The target is a Peptidase A2 domain-containing protein from an unclassified Candidatus Omnitrophota bacterium, and the sequence used here may be one domain of a longer protein. Peptidase A2 is the family of retrovirus-type aspartic proteases.

Target: MPEEAILKFPYVREVVRDPISKEVGEACRPIIPVRLIHENISCRFLGLIDSGADECTFPGAIAEFLGHNLTRGKARVFTGIGGAVVSYLHQTDLEISGIRFRTNIYYSNEWNKMGFGLLGQAGFFTHFKVTLDHKNKEALLIRNR

The binder is a 63-residue helical miniprotein.

Starting design: MLDELIEFAKKLGNPEFLKLAEEAKKNNPDENIEIAIFKIMQKLSEKERIRVLKKYPEFFKNR

Structure prediction before any mutation:
Amino acid sequence: MPEEAILKFPYVREVVRDPISKEVGEACRPIIPVRLIHENISCRFLGLIDSGADECTFPGAIAEFLGHNLTRGKARVFTGIGGAVVSYLHQTDLEISGIRFRTNIYYSNEWNKMGFGLLGQAGFFTHFKVTLDHKNKEALLIRNR
Amino acid sequence: MLDELIEFAKKLGNPEFLKLAEEAKKNNPDENIEIAIFKIMQKLSEKERIRVLKKYPEFFKNR
């Protein structure tokens, strides 16, 4: 694939409910298809492009399926509104529209309830120039180098 | 595409998920299956979301 090809991903529409007003609305977010690969095992999943995330984070169940021994990875604590979450670092190949690269992914069983992972600064944005076109509901990715 | 969603839902063995999967196929039959599963998960309890995610990778293994 040409390294400067533009990859385009429409935003994903999801129905959301305001927890206070109970009104039902829609949110559009840059959630894109990804493939996670370790050795000879791969799994399709989704990633939310999140420039506010320091790292890529995916469910621990996926790590175990790919053959990572989850808790043997280097531990890191992430803190947020819901409290502290322990995650474990494992090198994993990410593949996005046929572009495959090895990167660091933090896995946590606290993410097993999520239908997507996070594509963060260190593990994802270092590999792509990213345009988030919120008006047109489209993410554009250009591979770095 | 969403024919595989119904197959996944039957293998999962959760009647609520199957009902939601049939509705998703009826309303948006061309949607990406990963996205359809994500949207259904948003309508489930945390316990059920974890159960879905634990079965998810095997269904998509090397696909």

Nothing here has been tested for binding: the structures and the effects of the mutations are all computer predictions.

The site is mostly a strand surface with mixed chemistry. Target residues V12, I31, F45 and L46 offer nonpolar surface, while E14, R29, R35 and R44 bring charge. To one side is a greasy patch made by C43 with A61, I62 and F65 from a helix. To the other is the stretch from N112 to F116, which includes the positive K113. The starting binder covers this with helix 3, helix 4 and its C-terminal tail. On helix 3, E34 forms a salt bridge with target R44, I35 sits against V12 and L46, and F38 lies over E14, I31, L46, G115 and F116. On helix 4, L53 fills a spot between F45, P59 and N112, Y56 meets C43 and F45, and P57 touches C43 and F65. In the tail, the N62 side chain hydrogen-bonds to S42.

The first step joins E4R + L53F, one mutation on helix 1 and one in the middle of helix 4. The predicted effect is strongly negative, so the starting design stays the working design. E4 only grazes target R44, whereas L53 is buried against F45, P59 and N112. The model can't place the double mutant reliably, so there are no new contacts to read. One possible factor is charge, since E4R points a positive side chain toward a positive arginine, but the two mutations can't be separated.

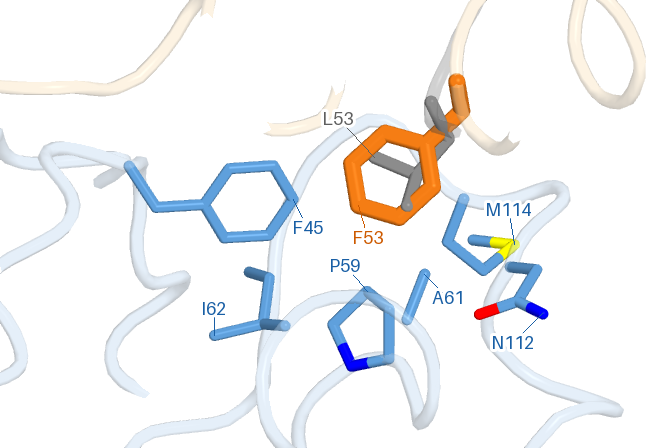
Close-up of L53F, with the old side chain in gray, the new one in orange and target residues including F45, P59 and N112 in blue. The close-ups each come from a single predicted structure, whose polar contacts are dashed; the description keeps to bonds found in a majority of the models.

The next step is Y56H + K61P, on helix 4 and in the C-terminal tail. This pair is heavily disfavored by the calculation, and the working design is unchanged. Y56 rests on target C43 and F45 and hydrogen-bonds to the backbone of R44, while K61 lies along F65. Again the model gives no dependable placement. Histidine is more polar than tyrosine, which may suit C43 and F45 less well, though the proline could equally be to blame.

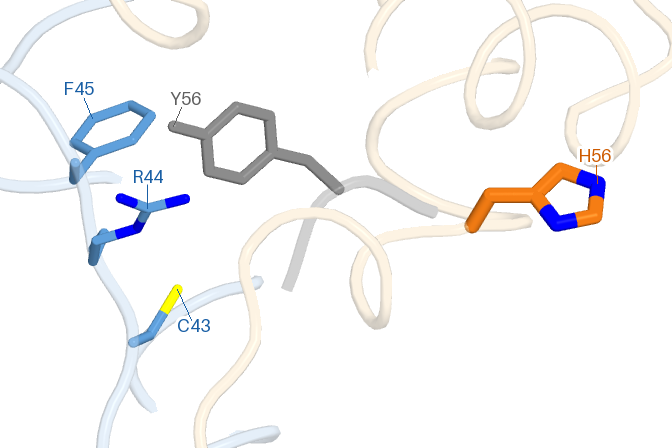
Close-up of Y56H, laid onto the earlier design's pose, with target residues C43, R44 and F45.

Now F38Y + R63K, on helix 3 and at the last residue of the chain. The pair comes out far ahead in the prediction and becomes the working design. Y38 keeps all of F38's contacts with target E14, I31, L46, G115 and F116, and adds hydrogen bonds to E14 and R29. At position 63, the link to R35 comes from the binder's backbone and is the same with either side chain. The likeliest reason for the gain is the tyrosine hydroxyl, which gives a polar partner to charged residues that phenylalanine could only lie against.

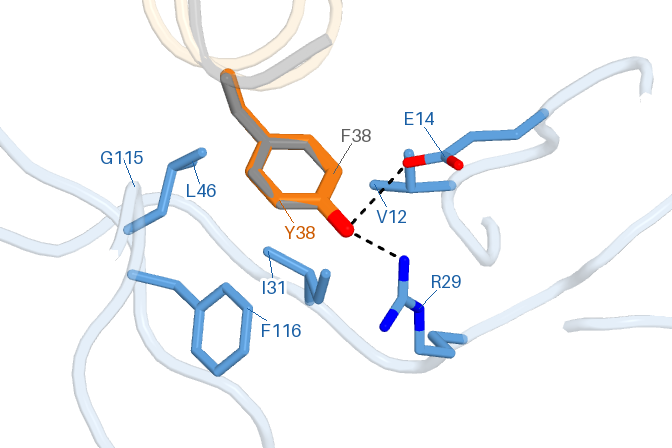
Close-up of F38Y, with target residues including E14, R29, I31, L46 and F116.

I35L + K61R follows, one mutation on helix 3 and one in the tail. It underperforms in silico by a wide margin, and the working design stands. Both changes look mild. L35 still touches target V12 and L46, as I35 did, and R61 still lies on F65, as K61 did. The contacts don't explain the size of the drop.

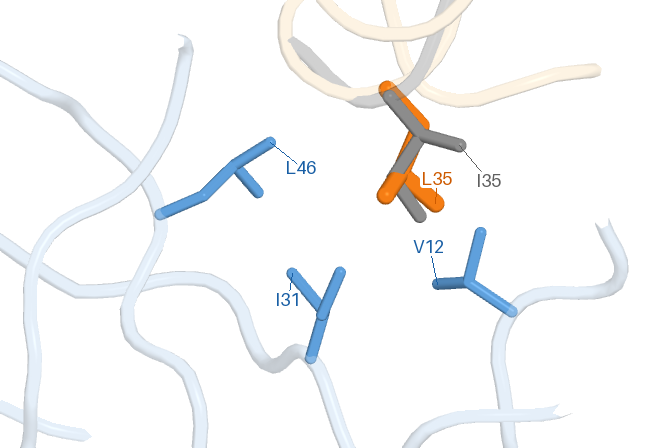
Close-up of I35L, with target residues V12, I31 and L46.

Y38F + I50V takes the tyrosine on helix 3 back to phenylalanine and trims a side chain on helix 4. The calculation strongly disfavors it, so Y38 and I50 both stay. Y38 holds the hydrogen bonds to target E14 and R29, and I50 sits against N112 and K113. The model loses confidence in how the variant docks. Losing the tyrosine's polar group is a plausible cause, but the smaller valine changes at the same time.

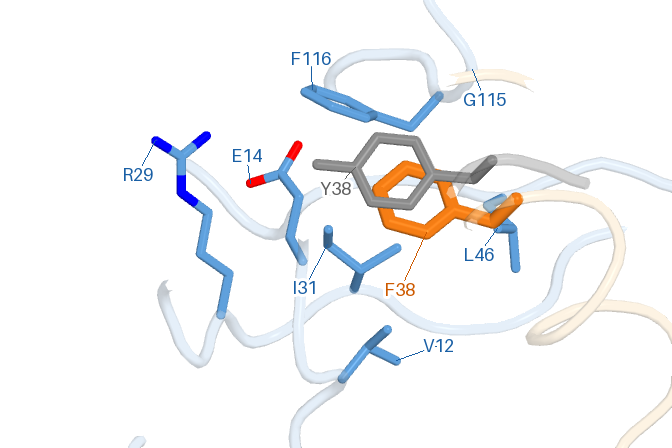
Close-up of Y38F, with target residues including E14, R29, I31, L46 and F116.

In the next step, Q42M + Y56L, both mutations swap a polar side chain for a nonpolar one, at the end of helix 3 and on helix 4. The predicted effect is neutral, and the working design is kept. Q42 only skims target E14, and M42 skims K113 and G115 instead. Y56 sits on C43 and F45, while L56 makes just light contact with R44 and F45. It seems the aromatic ring at 56 is not strictly required, perhaps because a nonpolar leucine is still compatible with this surface.

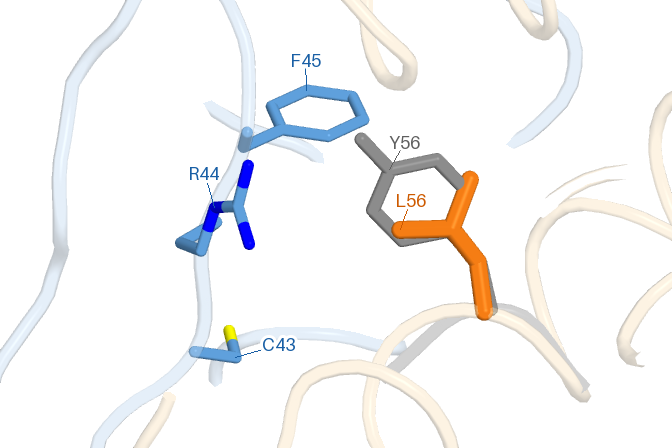
Close-up of Y56L, with target residues C43, R44 and F45.

E34D + Y38F puts two mutations on helix 3. It comes out behind in the prediction, and the working design doesn't change. This time the binder is placed clearly. D34 keeps the salt bridge to target R44 but loses its contact with L46, and F38 keeps its nonpolar neighbors, with V12 added, but has no hydrogen bonds to E14 or R29. Those missing hydrogen bonds may account for part of the loss, though the shorter acid could contribute too.

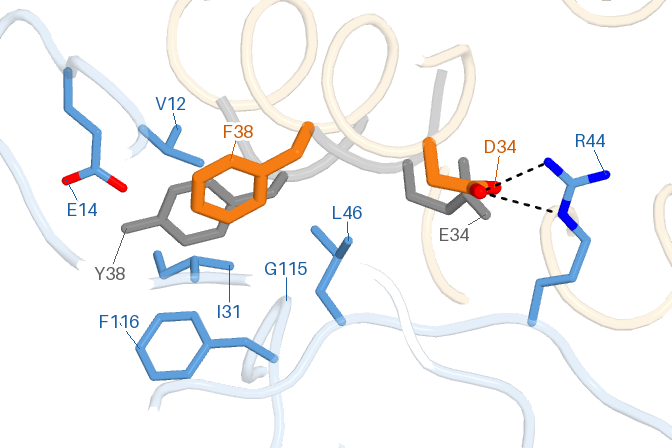
Close-up of Y38F and E34D, with target residues including E14, R44, L46 and F116.

I50E + F60W changes two nonpolar side chains on helix 4. The predicted effect is strongly negative, and the working design holds. I50 covers target N112 and K113, while E50 only brushes K113. F60 lies on R44, and W60 moves over to C43. Contacts elsewhere suffer as well: I35 leaves L46, M41 leaves G115 and K39 loses its hydrogen bond to the backbone of R13. The charged glutamate is probably a poor replacement for isoleucine's nonpolar cover, although the tryptophan isn't cleared.

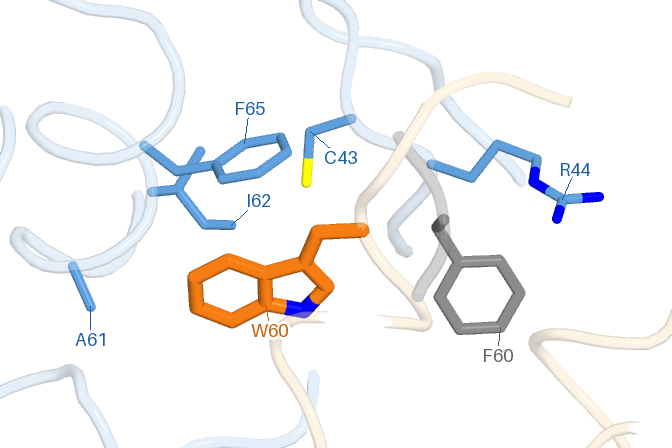
Close-up of F60W, with target residues C43, R44, A61, I62 and F65.

E34D + K63N shortens the acid on helix 3 and changes the chain's last residue. The calculation disfavors it, and E34 and K63 remain. D34 still reaches target R44 and L46 and keeps its salt bridge, and position 63 keeps its backbone hydrogen bond to R35. The one visible shift is that Y56 moves from C43 to R44. The contacts give no clear reason for the loss.

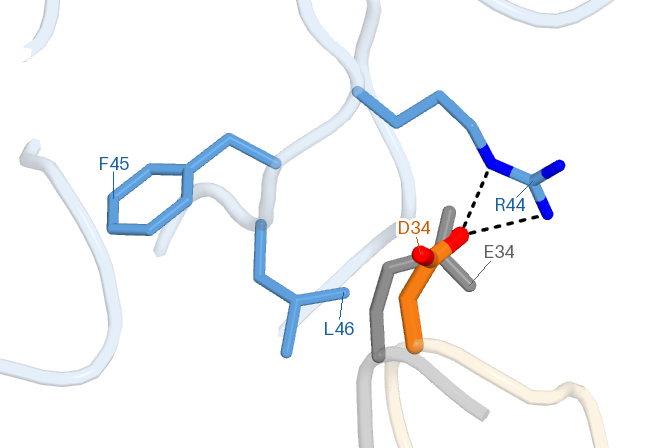
Close-up of E34D, with target residues R44, F45 and L46.

K39Y + N62Y places a tyrosine on helix 3 and another in the tail. It falls far behind in the prediction, so the working design is retained. Y39 keeps the hydrogen bond to the backbone of target R13 and adds contact with V12 and R13. N62, by contrast, has hydrogen bonds to S42, and Y62 has no lasting contact with the target at all. The lost polar contacts at 62 are the more likely cause, since position 39 looks well satisfied.

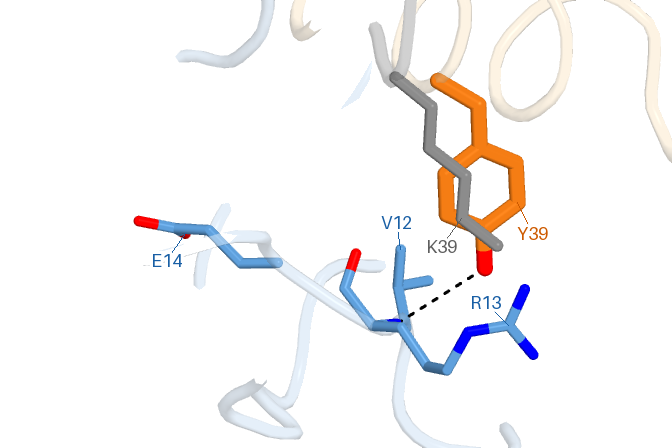
Close-up of K39Y, with target residues V12, R13 and E14.

Next comes N27E + P57L, on helix 2 and helix 4. This pair is favored by the calculation and becomes the new working design. Position 27 doesn't touch the target before or after. P57 contacts C43 and F65, while L57 contacts those two plus A61 and I62. Y56 also swings onto R44 and hydrogen-bonds to its backbone, giving up C43 and F45. Leucine's larger nonpolar side chain probably fills the greasy patch better, though an indirect effect of N27E can't be excluded.

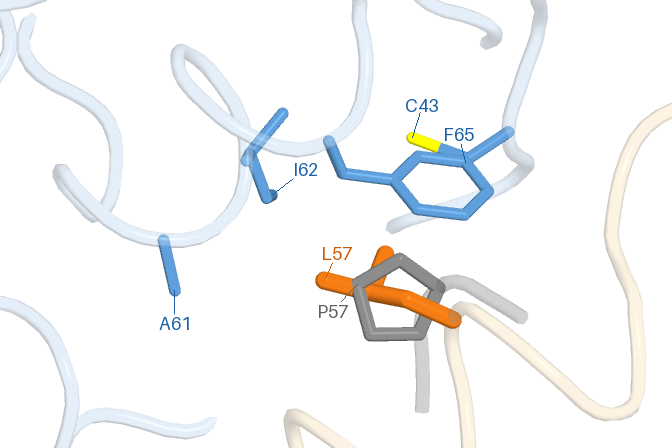
Close-up of P57L, with target residues C43, A61, I62 and F65.

N32W + R49W adds two tryptophans, one in the loop before helix 3 and one on helix 4. The pair underperforms badly in silico, and the working design stays put. Both tryptophans find contacts: W32 reaches target F9 and P33, and W49 covers K113 and M114. Meanwhile M41 loses G115, I50 loses K113 and L53 loses P59. The bulk of the new side chains may be pushing better-fitted neighbors out of place.

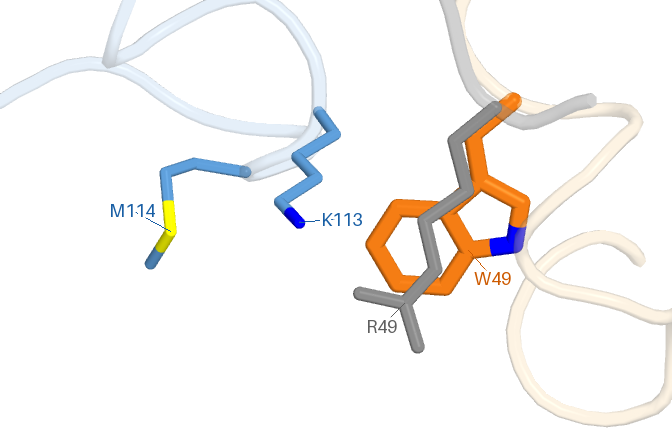
Close-up of R49W, with target residues K113 and M114.

R49W + N62Y pairs the same helix 4 tryptophan with the tail tyrosine. The predicted effect is negative, and the working design is kept. W49 again covers target K113 and M114. N62 hydrogen-bonds to S42 and to the backbone of N40, and Y62 loses all of that, along with the neighboring backbone hydrogen bond from K63 to R35. The lost polar contacts in the tail are a reasonable explanation, but R49W may share the blame.

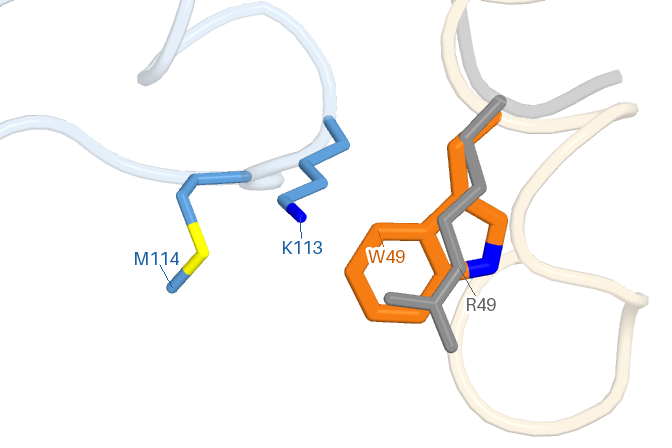
Close-up of R49W beside target residues K113 and M114.

E46D + L57F shortens an acid at the start of helix 4 and puts an aromatic ring near its end. It comes out behind in the prediction, leaving E46 and L57 in place. D46 stays on target K113 and gains a salt bridge with it. F57 keeps C43, A61, I62 and F65 and adds F45. On paper these contacts look as good or better, so they don't explain the result.

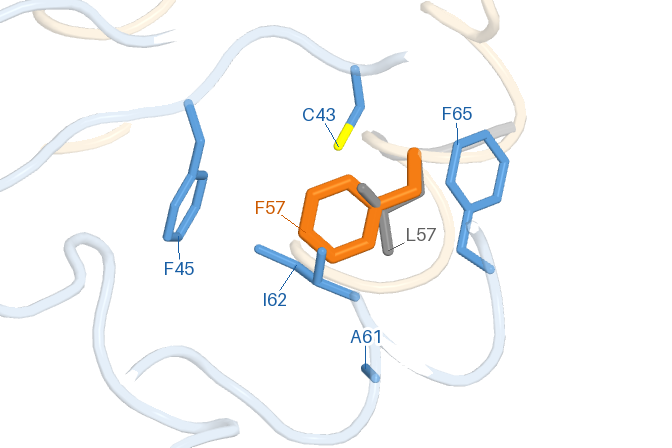
Close-up of L57F, with target residues C43, F45, A61, I62 and F65.

N32Q + Q42L changes two positions at the edge of the interface, one on either end of helix 3. The calculation sees no real difference, and the working design carries on. Q32 skims target P33 just as N32 does, and L42 settles on E14, where Q42 only grazes E14 and G115. Neither position carries much contact, which probably explains why little changes.

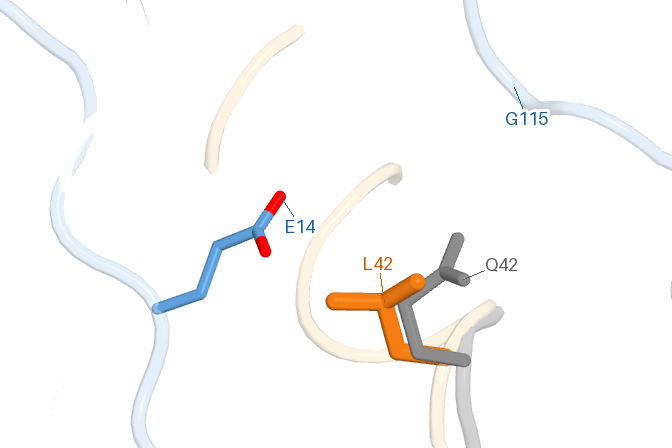
Close-up of Q42L, with target residues E14 and G115.

Y38L + L57I alters a key spot on helix 3 and the nonpolar contact on helix 4. The pair is strongly disfavored by the calculation, so both original side chains stay. L38 still covers target I31, L46, G115 and F116 but loses E14 and the hydrogen bonds to E14 and R29. I57 keeps A61, I62 and F65 but lets go of C43. Leucine can't replace the tyrosine's polar contacts, which may be the larger part of the problem.

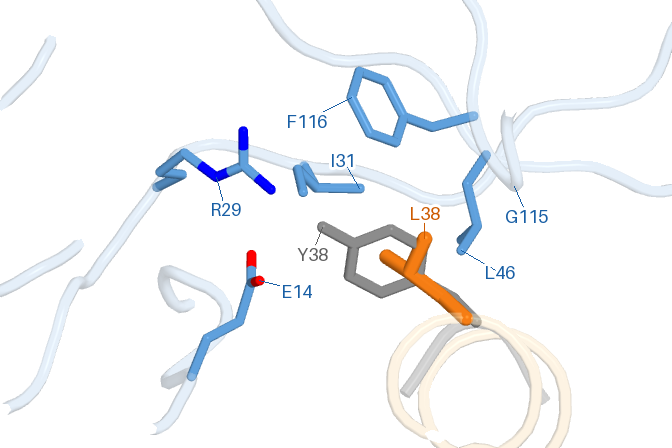
Close-up of Y38L, with target residues including E14, R29, I31, L46 and F116.

L53K + N62G affects the middle of helix 4 and the tail. The predicted effect is strongly negative, and the working design is unchanged. L53 is enclosed by target F45, P59 and N112, and N62 holds its hydrogen bonds to N40 and S42. With both altered, the model no longer finds a trustworthy placement. A charged lysine is a poor match for L53's largely nonpolar surroundings, and glycine has no side chain to hydrogen-bond with, so either could matter.

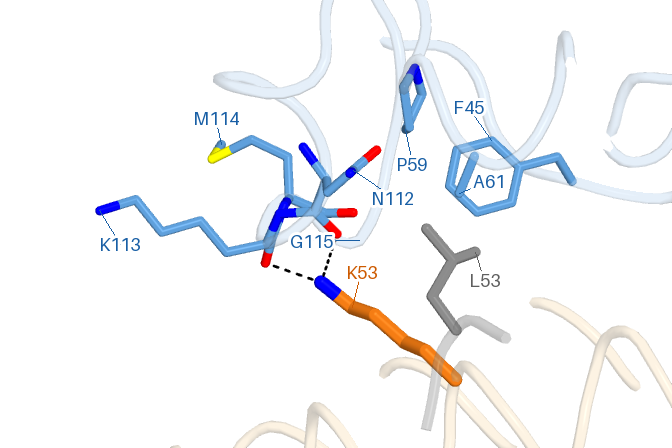
Close-up of L53K, with target residues including F45, P59, N112 and K113.

N32F + E58R changes the loop before helix 3 and the outer side of helix 4. The result is level with the working design, which is kept. F32 makes fuller contact with target P33 than N32 does, and R58 skims F65 just as E58 does. Both sit at the rim, where extra contact apparently adds little.

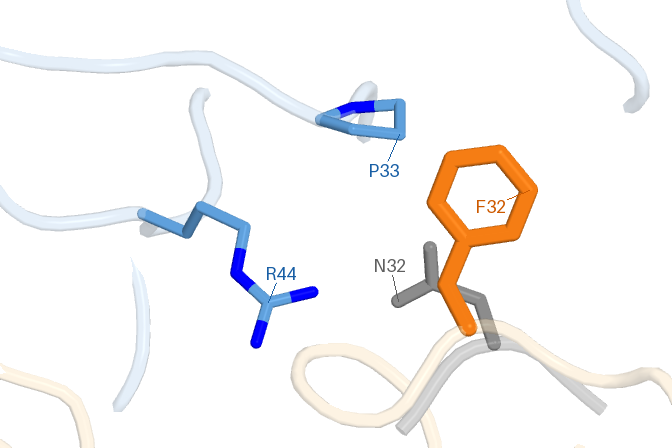
Close-up of N32F, with target residues P33 and R44.

N32D + E34L moves an acid from helix 3 into the loop just before it. The two designs are a near tie in silico, and the working design remains. E34 has the salt bridge with target R44. L34 keeps contact with R44 and L46 and adds F45, while D32 forms a salt bridge of its own with R44. The charge pairing moves rather than disappears, which may be why the prediction hardly shifts.

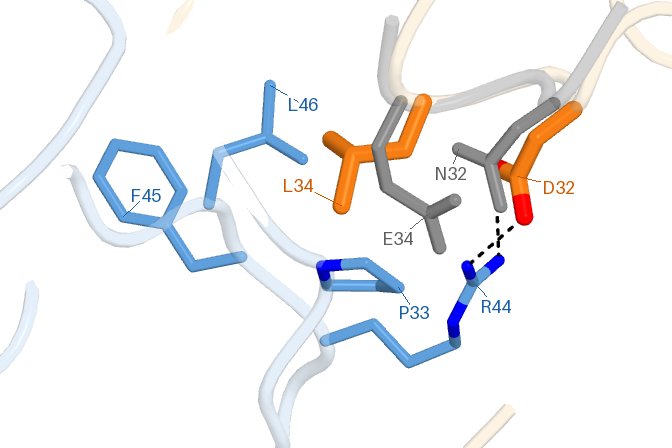
Close-up of E34L and N32D, with target residues P33, R44, F45 and L46.

That makes the working design from N27E + P57L the best overall. It carries F38Y, R63K, N27E and P57L, comes out far ahead of the starting design in the prediction, and has a confidently predicted interface.

Final design: MLDELIEFAKKLGNPEFLKLAEEAKKENPDENIEIAIYKIMQKLSEKERIRVLKKYLEFFKNK

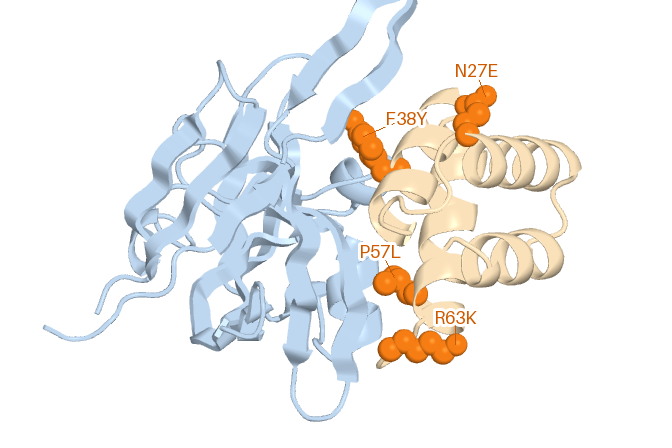
The whole final complex, with the target in pale blue, the binder in pale orange and the side chains that differ from the start as orange spheres.

As for what this target wants, the predictions favor a side chain at position 38 that is both aromatic and polar. Tyrosine covers target I31, L46 and F116 while hydrogen-bonding to E14 and R29, and every step that replaces it with phenylalanine or leucine loses ground, though always alongside a second mutation. Position 57 favors a medium-sized nonpolar side chain against C43, A61, I62 and F65. Leucine does best there, and the pairs containing isoleucine or phenylalanine fall behind. Position 53 appears to want to stay leucine, as the pairs with phenylalanine or lysine both fail badly. Position 50 also looks best left as isoleucine, with valine and glutamate each part of a large loss.

In the tail, N62 is worth protecting for its hydrogen bonds to N40 and S42, since all three pairs that replace it do worse. Target R44 favors an acid nearby: E34 serves well, and an aspartate at 32 seems able to take over when 34 becomes leucine. Shortening E34 to aspartate appears in two losing pairs, so it is best avoided, with some doubt. Position 56 tolerates leucine, but histidine is a risk.

The rim is more forgiving. Positions 32 and 42 accept several side chains with little change, so they are poor places to look for large gains, and bulky tryptophans at 32 and 49 are better avoided. Finally, I35L + K61R, which keeps its contacts and still drops sharply, is a reminder that a contact list never tells the whole story. Because the mutations were made in pairs, testing them singly would be the best way to firm up these lessons.